# Notebook: a minibinder for the ChsH2 C-terminal OB-fold domain

A tryptophan in one strand of the target anchors this site, with a phenylalanine in a nearby loop and an oily pocket around a helix. The target is the ChsH2 C-terminal OB-fold domain-containing protein from Actinomycetota, and the binder is a minibinder of 77 residues. All structures and binding outcomes here are computed, not measured.

Target sequence: MAAPGTPPIIATVGPDGSLMAPLRLFYPYDRTVGAVIGRFLTSLAEKKIEGTRGVDASVHVPPLEFDPATGAALTEWVAVGDTGLVLTWSWQPEPFADNTLQQPFAWALILLDGADTPMLHAVRVASVSEMSTGMRVRAVWAAEPTPSITAIMCFEPEDAHG

Starting binder sequence: SSTIEIIFYIEKVNDDEIILRIEMYTDNKKSILWFPVPKDEYKALSPIIRSLALYFDDVSDEFFLYDDKLFVVISSH

A model of the two together, with the target as the first chain:
Amino acid sequence: MAAPGTPPIIATVGPDGSLMAPLRLFYPYDRTVGAVIGRFLTSLAEKKIEGTRGVDASVHVPPLEFDPATGAALTEWVAVGDTGLVLTWSWQPEPFADNTLQQPFAWALILLDGADTPMLHAVRVASVSEMSTGMRVRAVWAAEPTPSITAIMCFEPEDAHG
Amino acid sequence: SSTIEIIFYIEKVNDDEIILRIEMYTDNKKSILWFPVPKDEYKALSPIIRSLALYFDDVSDEFFLYDDKLFVVISSH
Repeated sequence: MAAPGTPPIIATVGPDGSLMAPLRLFYPYDRTVGAVIGRFLTSLAEKKIEGTRGVDASVHVPPLEFDPATGAALTEWVAVGDTGLVLTWSWQPEPFADNTLQQPFAWALILLDGADTPMLHAVRVASVSEMSTGMRVRAVWAAEPTPSITAIMCFEPEDAHG
Repeated sequence: SSTIEIIFYIEKVNDDEIILRIEMYTDNKKSILWFPVPKDEYKALSPIIRSLALYFDDVSDEFFLYDDKLFVVISSH
């Protein structure tokens, strides 16, 4: 798909009078990963989560190649924890056929210990009532991880494994 | 392994917070996610977009700005 030009934005009025406008996004096919993303994914295969440090000392997970404020290449790598906080979440009651989890689950923005930006990942819980903003979660690693975001199979409440 | 379209909707809730609605479509199903996020949508959108891109092996991203709103192109194969 070619990049969209200036798409028509059709705003709708929500129940409380707020204005909503869709923002349609498409990734072009055939993009290869760079060395930064490649290292991040390779480290996941070794059950390690790394980010890059921006010029302002913030630790970005997933990593950034270039500092967003200055454009400088980011070359410092920082290991972060595999536990963290759920900042926000949304329930997925019907997984897609290609989702790793084949049960209802939550998509969550997870701020890993040591990171300054969150990462989106799946949280496995028995029911939606177990999800809350601010809850602690821990990575559940795939038994034989590959260099992919699914090297982390999902997250679970931190105390689920003792 | 399938084409997915991801559509972001931005709704102002109050002066400090927005709701980010993410609609993900494949041939057979859709999923709708609702994230209340801080109003600085660049900071909230970038981690979400980058994380979603990692979930789909053969993706690339394009960004454009129209009328003070961020548009990001996401597709998967």

The tryptophan is Trp107 and the loop phenylalanine is Phe96. In the starting model, binder strand 3 runs beside target residues Thr88 to Gln92, and its Leu33 and Phe35 lie against Trp107. Binder Met24 reaches both Trp107 and Phe96. Binder helix 1 places Leu54 among target Ile37, Phe40, Pro62 and Ile149, and Tyr55 beside Trp107. This design is the first reference.

## Candidate 1: S51A and L54K

Both mutations are in helix 1. The candidate is predicted to bind worse, and the reference stays. In the reference, the Ser51 side chain hydrogen-bonds to the backbone of target Leu120, while Leu54 fills the pocket of Ile37, Phe40, Pro62 and Ile149. The candidate's pose is too uncertain to read new contacts. A likely reason is that Lys54 brings a charge to an oily pocket, though S51A may contribute.

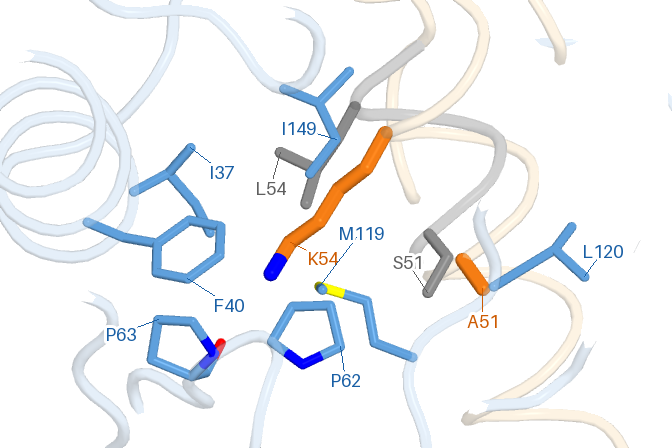
S51A and L54K laid onto the earlier design's pose, near target Ile37, Phe40, Pro62 and Leu120; old side chains are gray, new ones orange and target residues blue. Throughout, dashed lines are the polar contacts of just the one model drawn; the description keeps to bonds found in a majority of the models.

## Candidate 2: Y55W and D61E

Y55W is in helix 1 and D61E in the loop after it. Together they are predicted to strengthen binding by a large margin, and this candidate becomes the reference. Tyr55 touches target Trp107, His121 and Ile149, with side-chain hydrogen bonds to His121 and the backbone of Ala122. Trp55 gives up those two bonds but adds packing against Asn99, Thr100 and Thr150, a side-chain bond to the backbone of Leu120 and a backbone bond to Asn99. Asp61 rests against Tyr27; Glu61 does not hold that contact. The larger aromatic surface at 55 probably helps, but the pose also shifts and the two mutations are not separated.

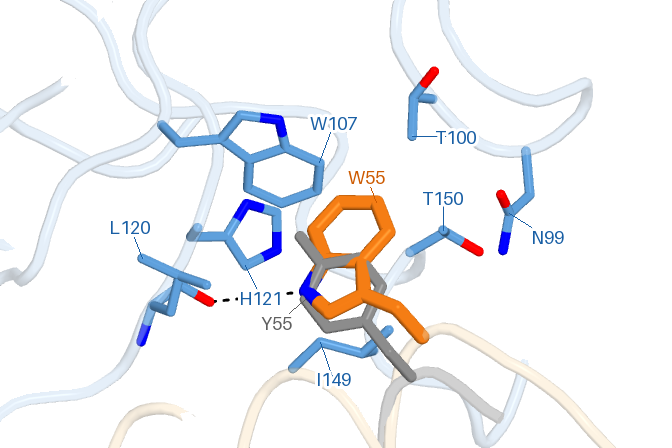
Y55W beside target Asn99, Thr100, Trp107, His121 and Ile149.

## Candidate 3: I10L, Y25D and L70F

The mutations fall in strand 1, strand 2 and a late loop. Predicted binding is far weaker, so the reference is unchanged. Residue 10 has no lasting contact in either form. Tyr25 grazes target Phe96, and Asp25 loses even that. Phe70 gains packing against Met20. In the shifted pose, Ser31 leaves Phe96 and Phe35 leaves Ser90 and Trp107, although Phe35 picks up Leu109. Asp25 may be a poor neighbor for Phe96 because it is charged, but no single mutation can be blamed.

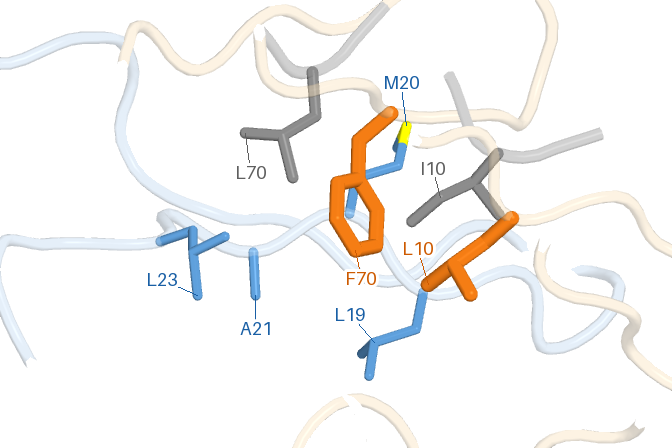
I10L and L70F near target Leu19, Met20, Ala21 and Leu23.

## Candidate 4: L33P and K69Y

L33P is in strand 3 and K69Y in a loop. The pair is predicted to impair binding severely, and the reference stands. Leu33 lies against target Ser90 and Trp107, while Lys69 makes no lasting contact. The new pose is not reliable enough to compare. Proline fits poorly within a strand, which may explain much of the loss; the part played by Tyr69 is unknown.

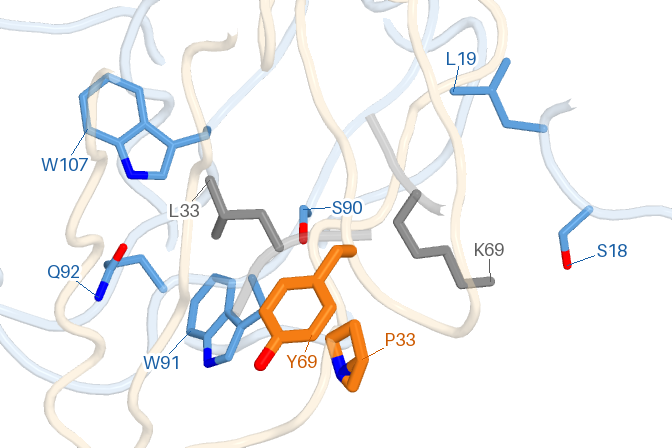
L33P and K69Y laid onto the earlier design's pose, near target Ser18, Ser90, Gln92 and Trp107.

## Candidate 5: L54F and D57E

Here L54F returns to the helix 1 pocket and D57E changes the loop that follows. The candidate is predicted to bind worse, and the reference is kept. Phe54 retains every contact of Leu54, with target Ile37, Phe40, Pro62 and Ile149, and adds Leu41. Residue 57 is free of the target before and after. The contacts do not explain the loss, though the pose does shift.

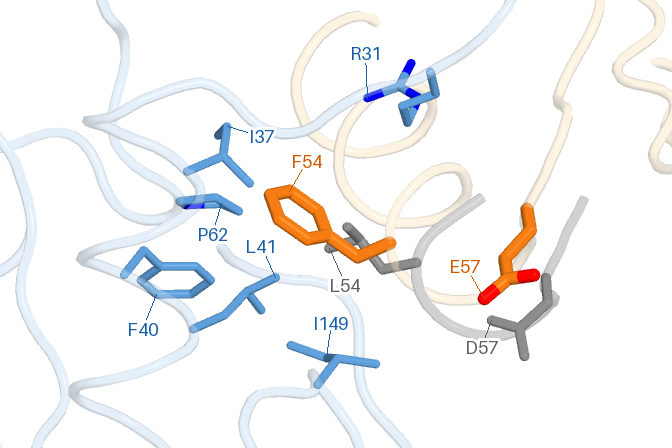
L54F and D57E near target Arg31, Ile37, Phe40, Leu41 and Ile149.

## Candidate 6: F56W, E61D and F63H

F56W is at the end of helix 1; E61D and F63H are in the next loop. Predicted binding is much weaker, and the reference remains in place. Phe56 rests against target Phe96, whereas Trp56 loses that packing and makes a backbone hydrogen bond to Tyr29. Asp61 only grazes Pro28, and His63 drops a light touch on Leu25. Elsewhere, Ile4 leaves Phe96 and Trp55 loses both its packing and its backbone bond with Asn99. Lost packing around Phe96 is a plausible cause, shared among three mutations.

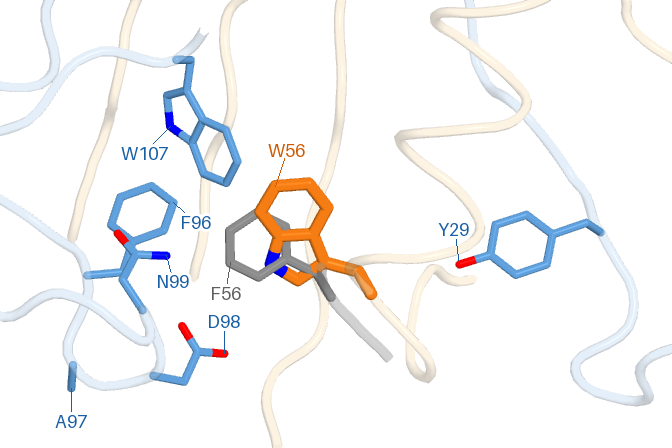
F56W near target Tyr29, Phe96, Asn99 and Trp107.

## Candidate 7: M24V and D58E

M24V sits in strand 2 and D58E in a loop. The change is predicted to weaken binding greatly, so the reference carries on. Met24 lies against target Phe96, and Asp58 lightly touches Arg31. No trustworthy pose emerges for the candidate. Valine is shorter than methionine and may not cover Phe96 as well, but D58E cannot be excluded.

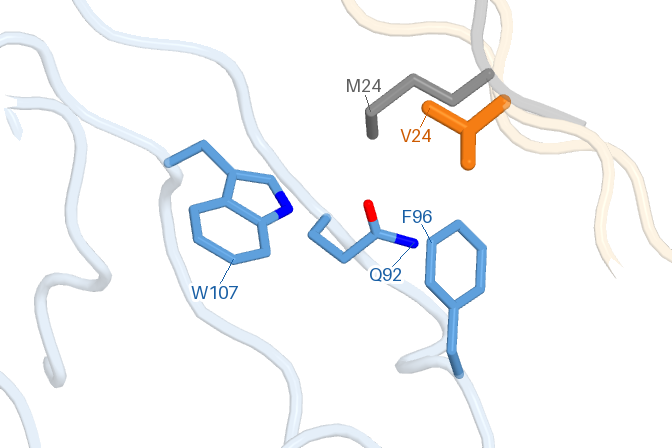
M24V near target Gln92, Phe96 and Trp107.

## Candidate 8: S31Q, P36K and V73I

S31Q and P36K are in strand 3, V73I in a loop. The candidate is predicted to bind better and becomes the new reference. Ser31 hydrogen-bonds to target Gln92 and touches Phe96. Gln31 packs against both and hydrogen-bonds to Asn99 and Trp107. Lys36 exchanges proline's backbone bond to Thr88 for a light touch, and residue 73 stays clear of the target. Ile32 also gains a backbone bond to Gln92, and Phe35 reaches Ala108 and Leu109. The longer polar side chain at 31 probably helps, though the three mutations arrive together.

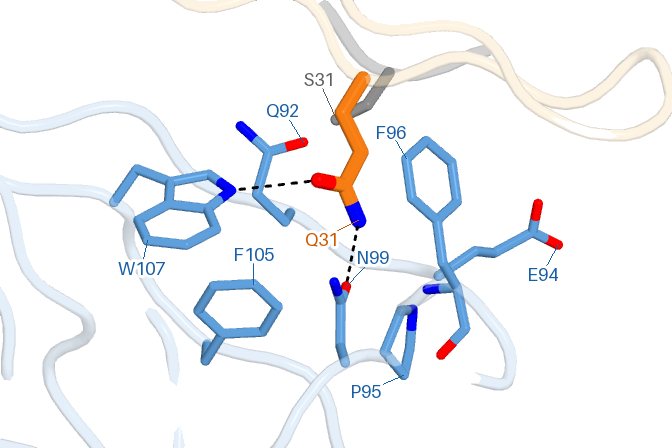
S31Q near target Gln92, Phe96, Asn99 and Trp107.

## Candidate 9: Q31K and Y66L

Position 31 changes again, alongside Y66L in a loop. Binding is predicted to be far worse, and the reference holds. Lys31 forms a salt bridge with target Glu94 and keeps Phe96, but loses Gln92 and the hydrogen bonds to Asn99 and Trp107. Tyr66 rests on Ala11, Met20, Ala21 and Pro22; Leu66 touches none of them. Met24 also leaves Trp107. The new salt bridge apparently does not repay these losses, which come from both sites.

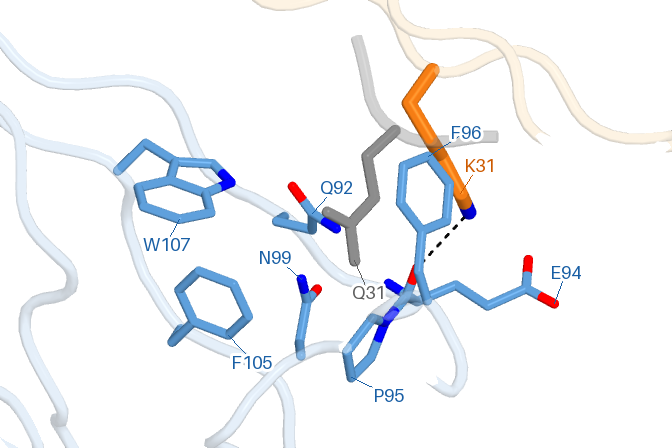
Q31K near target Gln92, Glu94, Phe96, Asn99 and Trp107.

## Candidate 10: P47H and D67K

P47H is in helix 1 and D67K in a loop. The pair is predicted to impair binding, and the reference stays. Pro47 lies against target Thr117 and Pro118. His47 looks busier: it packs against Pro62 and Thr117, and its side chain hydrogen-bonds to Thr117 and the backbones of Val61 and Pro118. Residue 67 makes no lasting contact either way. Meanwhile Tyr42 leaves Pro68, Arg50 loses its bond to the backbone of Pro62, and Ser51 leaves Leu120. Those losses along the helix may outweigh the local gains.

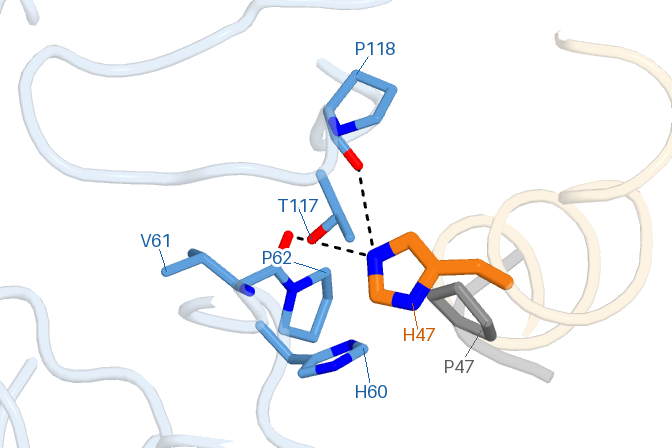
P47H near target His60, Val61, Pro62, Thr117 and Pro118.

## Candidate 11: Q31H and I32K

These neighbors share strand 3. Predicted binding is weaker, and the reference is retained. His31 keeps target Gln92 and gains Pro93 and a side-chain bond to the backbone of Trp91, but loses Phe96, Asn99 and Trp107. Ile32 makes backbone bonds to Ser90 and Gln92; Lys32 merely brushes Ser90. Trp55 also loses its bond to the backbone of Leu120. Weaker strand pairing is a possible cause, but the two mutations cannot be separated.

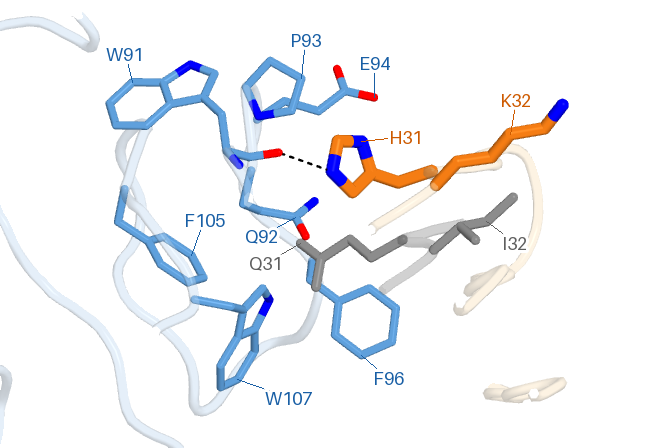
Q31H and I32K near target Trp91, Gln92, Pro93, Phe96 and Trp107.

## Candidate 12: Y66N and K69A

Both mutations are in loops. They are predicted to weaken binding by a large margin, leaving the reference as it was. Asn66 makes none of Tyr66's contacts with target Ala11, Met20, Ala21 and Pro22, and residue 69 is without lasting contact in both forms. Phe35 also leaves Ala108. Losing the aromatic ring at 66 is the likeliest local reason, with K69A still a possible contributor.

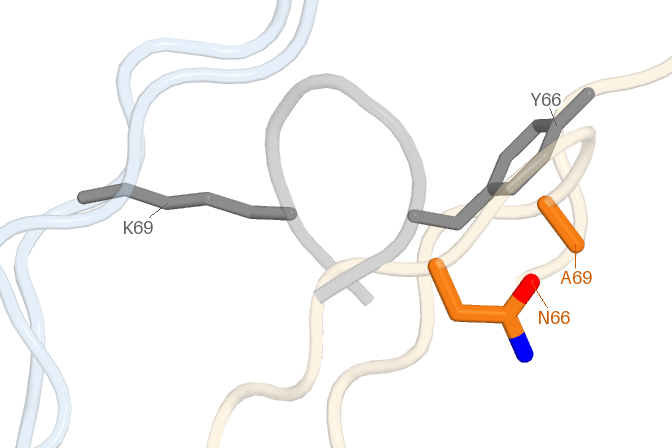
Y66N and K69A, with the old binder laid onto the new pose; no target residue is close enough to be drawn.

## Candidate 13: P47F and D67L

Positions 47 and 67 change together once more. The candidate is predicted to bind far worse, and the reference does not move. Phe47 touches the same target residues as Pro47, Thr117 and Pro118, and residue 67 remains free of the target. The overall pose is different, but the contacts themselves give no clear reason for so large a loss.

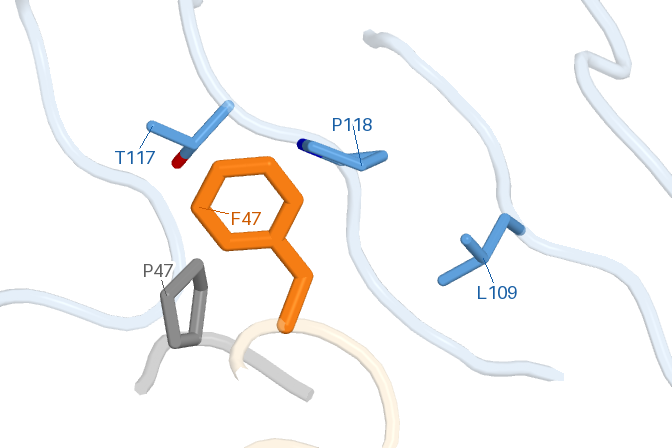
P47F near target Leu109, Thr117 and Pro118.

## Candidate 14: I7A and P47K

I7A is in strand 1 and P47K in helix 1. Binding is predicted to be weaker, and the reference is kept. Residue 7 has no lasting target contact in either form. Lys47 holds Thr117 but loses Pro118. As with His47, Tyr42 leaves Pro68, Arg50 loses the backbone of Pro62 and Ser51 leaves Leu120. This disturbance along the helix may matter, though I7A could also contribute.

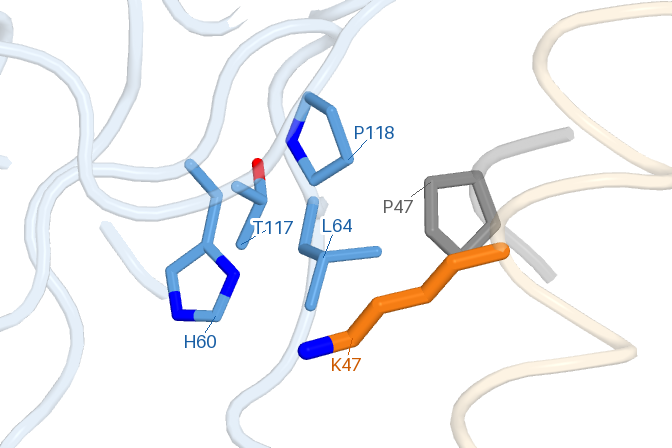
P47K near target His60, Leu64, Thr117 and Pro118.

## Candidate 15: V37L, E61Q and F71L

One mutation is in strand 3 and two are in loops. Together they are predicted to impair binding, so the reference persists. Val37 grazes target Leu109, and Leu37 grazes Thr88 as well. In this reference Glu61 hydrogen-bonds to Tyr27, a contact Gln61 loses. Residue 71 is not in lasting contact before or after, and Tyr42 leaves Pro68. The lost bond at 61 may contribute, but it is not isolated.

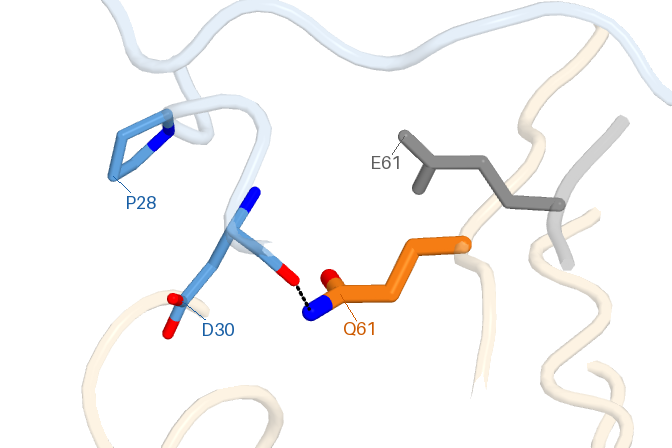
E61Q, with the old binder laid onto the new pose, near target Pro28 and Asp30.

## Candidate 16: W34N and D57I

W34N lies in strand 3 and D57I in the loop after helix 1. This candidate is predicted to improve binding and is carried forward as the reference. Trp34 only skims target Thr88, Trp89 and Ser90, while Asn34 makes a backbone hydrogen bond to Ser90. Asp57 is free of the target; Ile57 packs against Tyr27. Lys43 gains Thr117, and Tyr66 leaves Met20. The oily side chain at 57 plausibly suits Tyr27, but credit is shared.

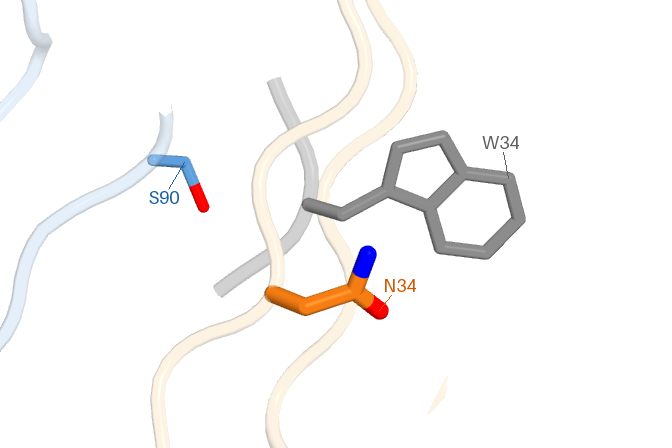
W34N near target Ser90.

## Candidate 17: E11N, P47A and S76T

The mutations are in strand 1, helix 1 and a late loop. Predicted binding is far weaker, and the reference is unchanged. Asn11 packs more firmly against target Ser18 than Glu11 does. Ala47 keeps Pro118 but loses Thr117, and residue 76 has no lasting contact in either form. Farther off, Met24 leaves Trp107 and Lys29 loses its salt bridge with Glu94. These losses may explain the drop, but no one mutation accounts for it.

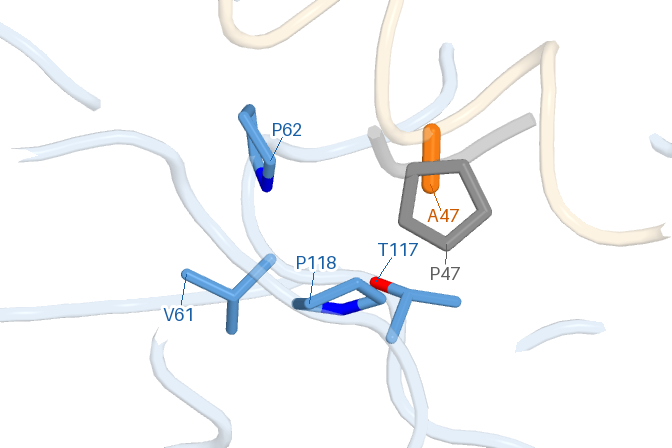
P47A near target Val61, Pro62, Thr117 and Pro118.

## The final design

The best design is candidate 16, which carries Y55W, D61E, S31Q, P36K, V73I, W34N and D57I. Its predicted binding is far stronger than that of the starting design.

Final binder sequence: SSTIEIIFYIEKVNDDEIILRIEMYTDNKKQILNFKVPKDEYKALSPIIRSLALWFIDVSEEFFLYDDKLFVIISSH

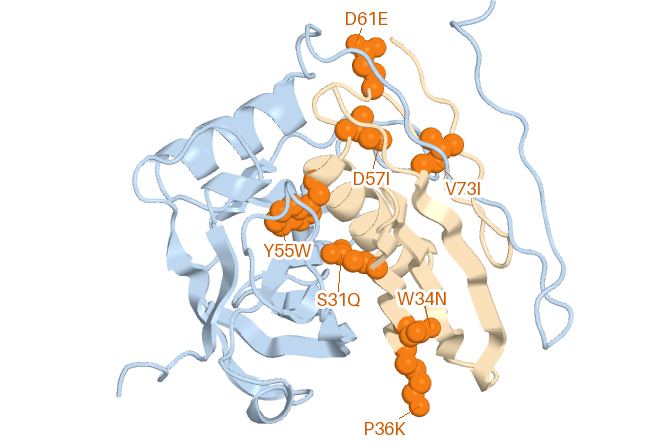
The whole final complex, with the target pale blue, the binder pale orange and the side chains that differ from the start shown as orange spheres.

## What this target wants from a binder

The predictions favor a broad aromatic side chain at binder position 55, where tryptophan spans target Trp107, His121 and Ile149. They favor Met24 and Leu33 as oily cover for Phe96 and Trp107, and leucine at 54: both the charged lysine and the larger phenylalanine come with losses.

At position 31, a side chain that is polar, uncharged and long enough to reach Asn99 and Trp107 while touching Phe96 looks best. Glutamine does this, whereas lysine and histidine lose those hydrogen bonds. Strand 3 also appears to need its backbone pairing with Ser90 and Gln92, so proline is a risk there.

Proline is favored at 47, since histidine, phenylalanine, lysine and alanine all accompany weaker predictions, even when local contacts survive or increase. Tyrosine is favored at 66, although its contacts are less settled in the final model. An oily residue at 57 may help by meeting Tyr27.

Most of these lessons come from mutations made together, so they are leads, not proofs. The things to avoid are charge in the pocket around Ile37 and Phe40, lost cover over Phe96, and local contacts gained at the expense of the rest of the helix.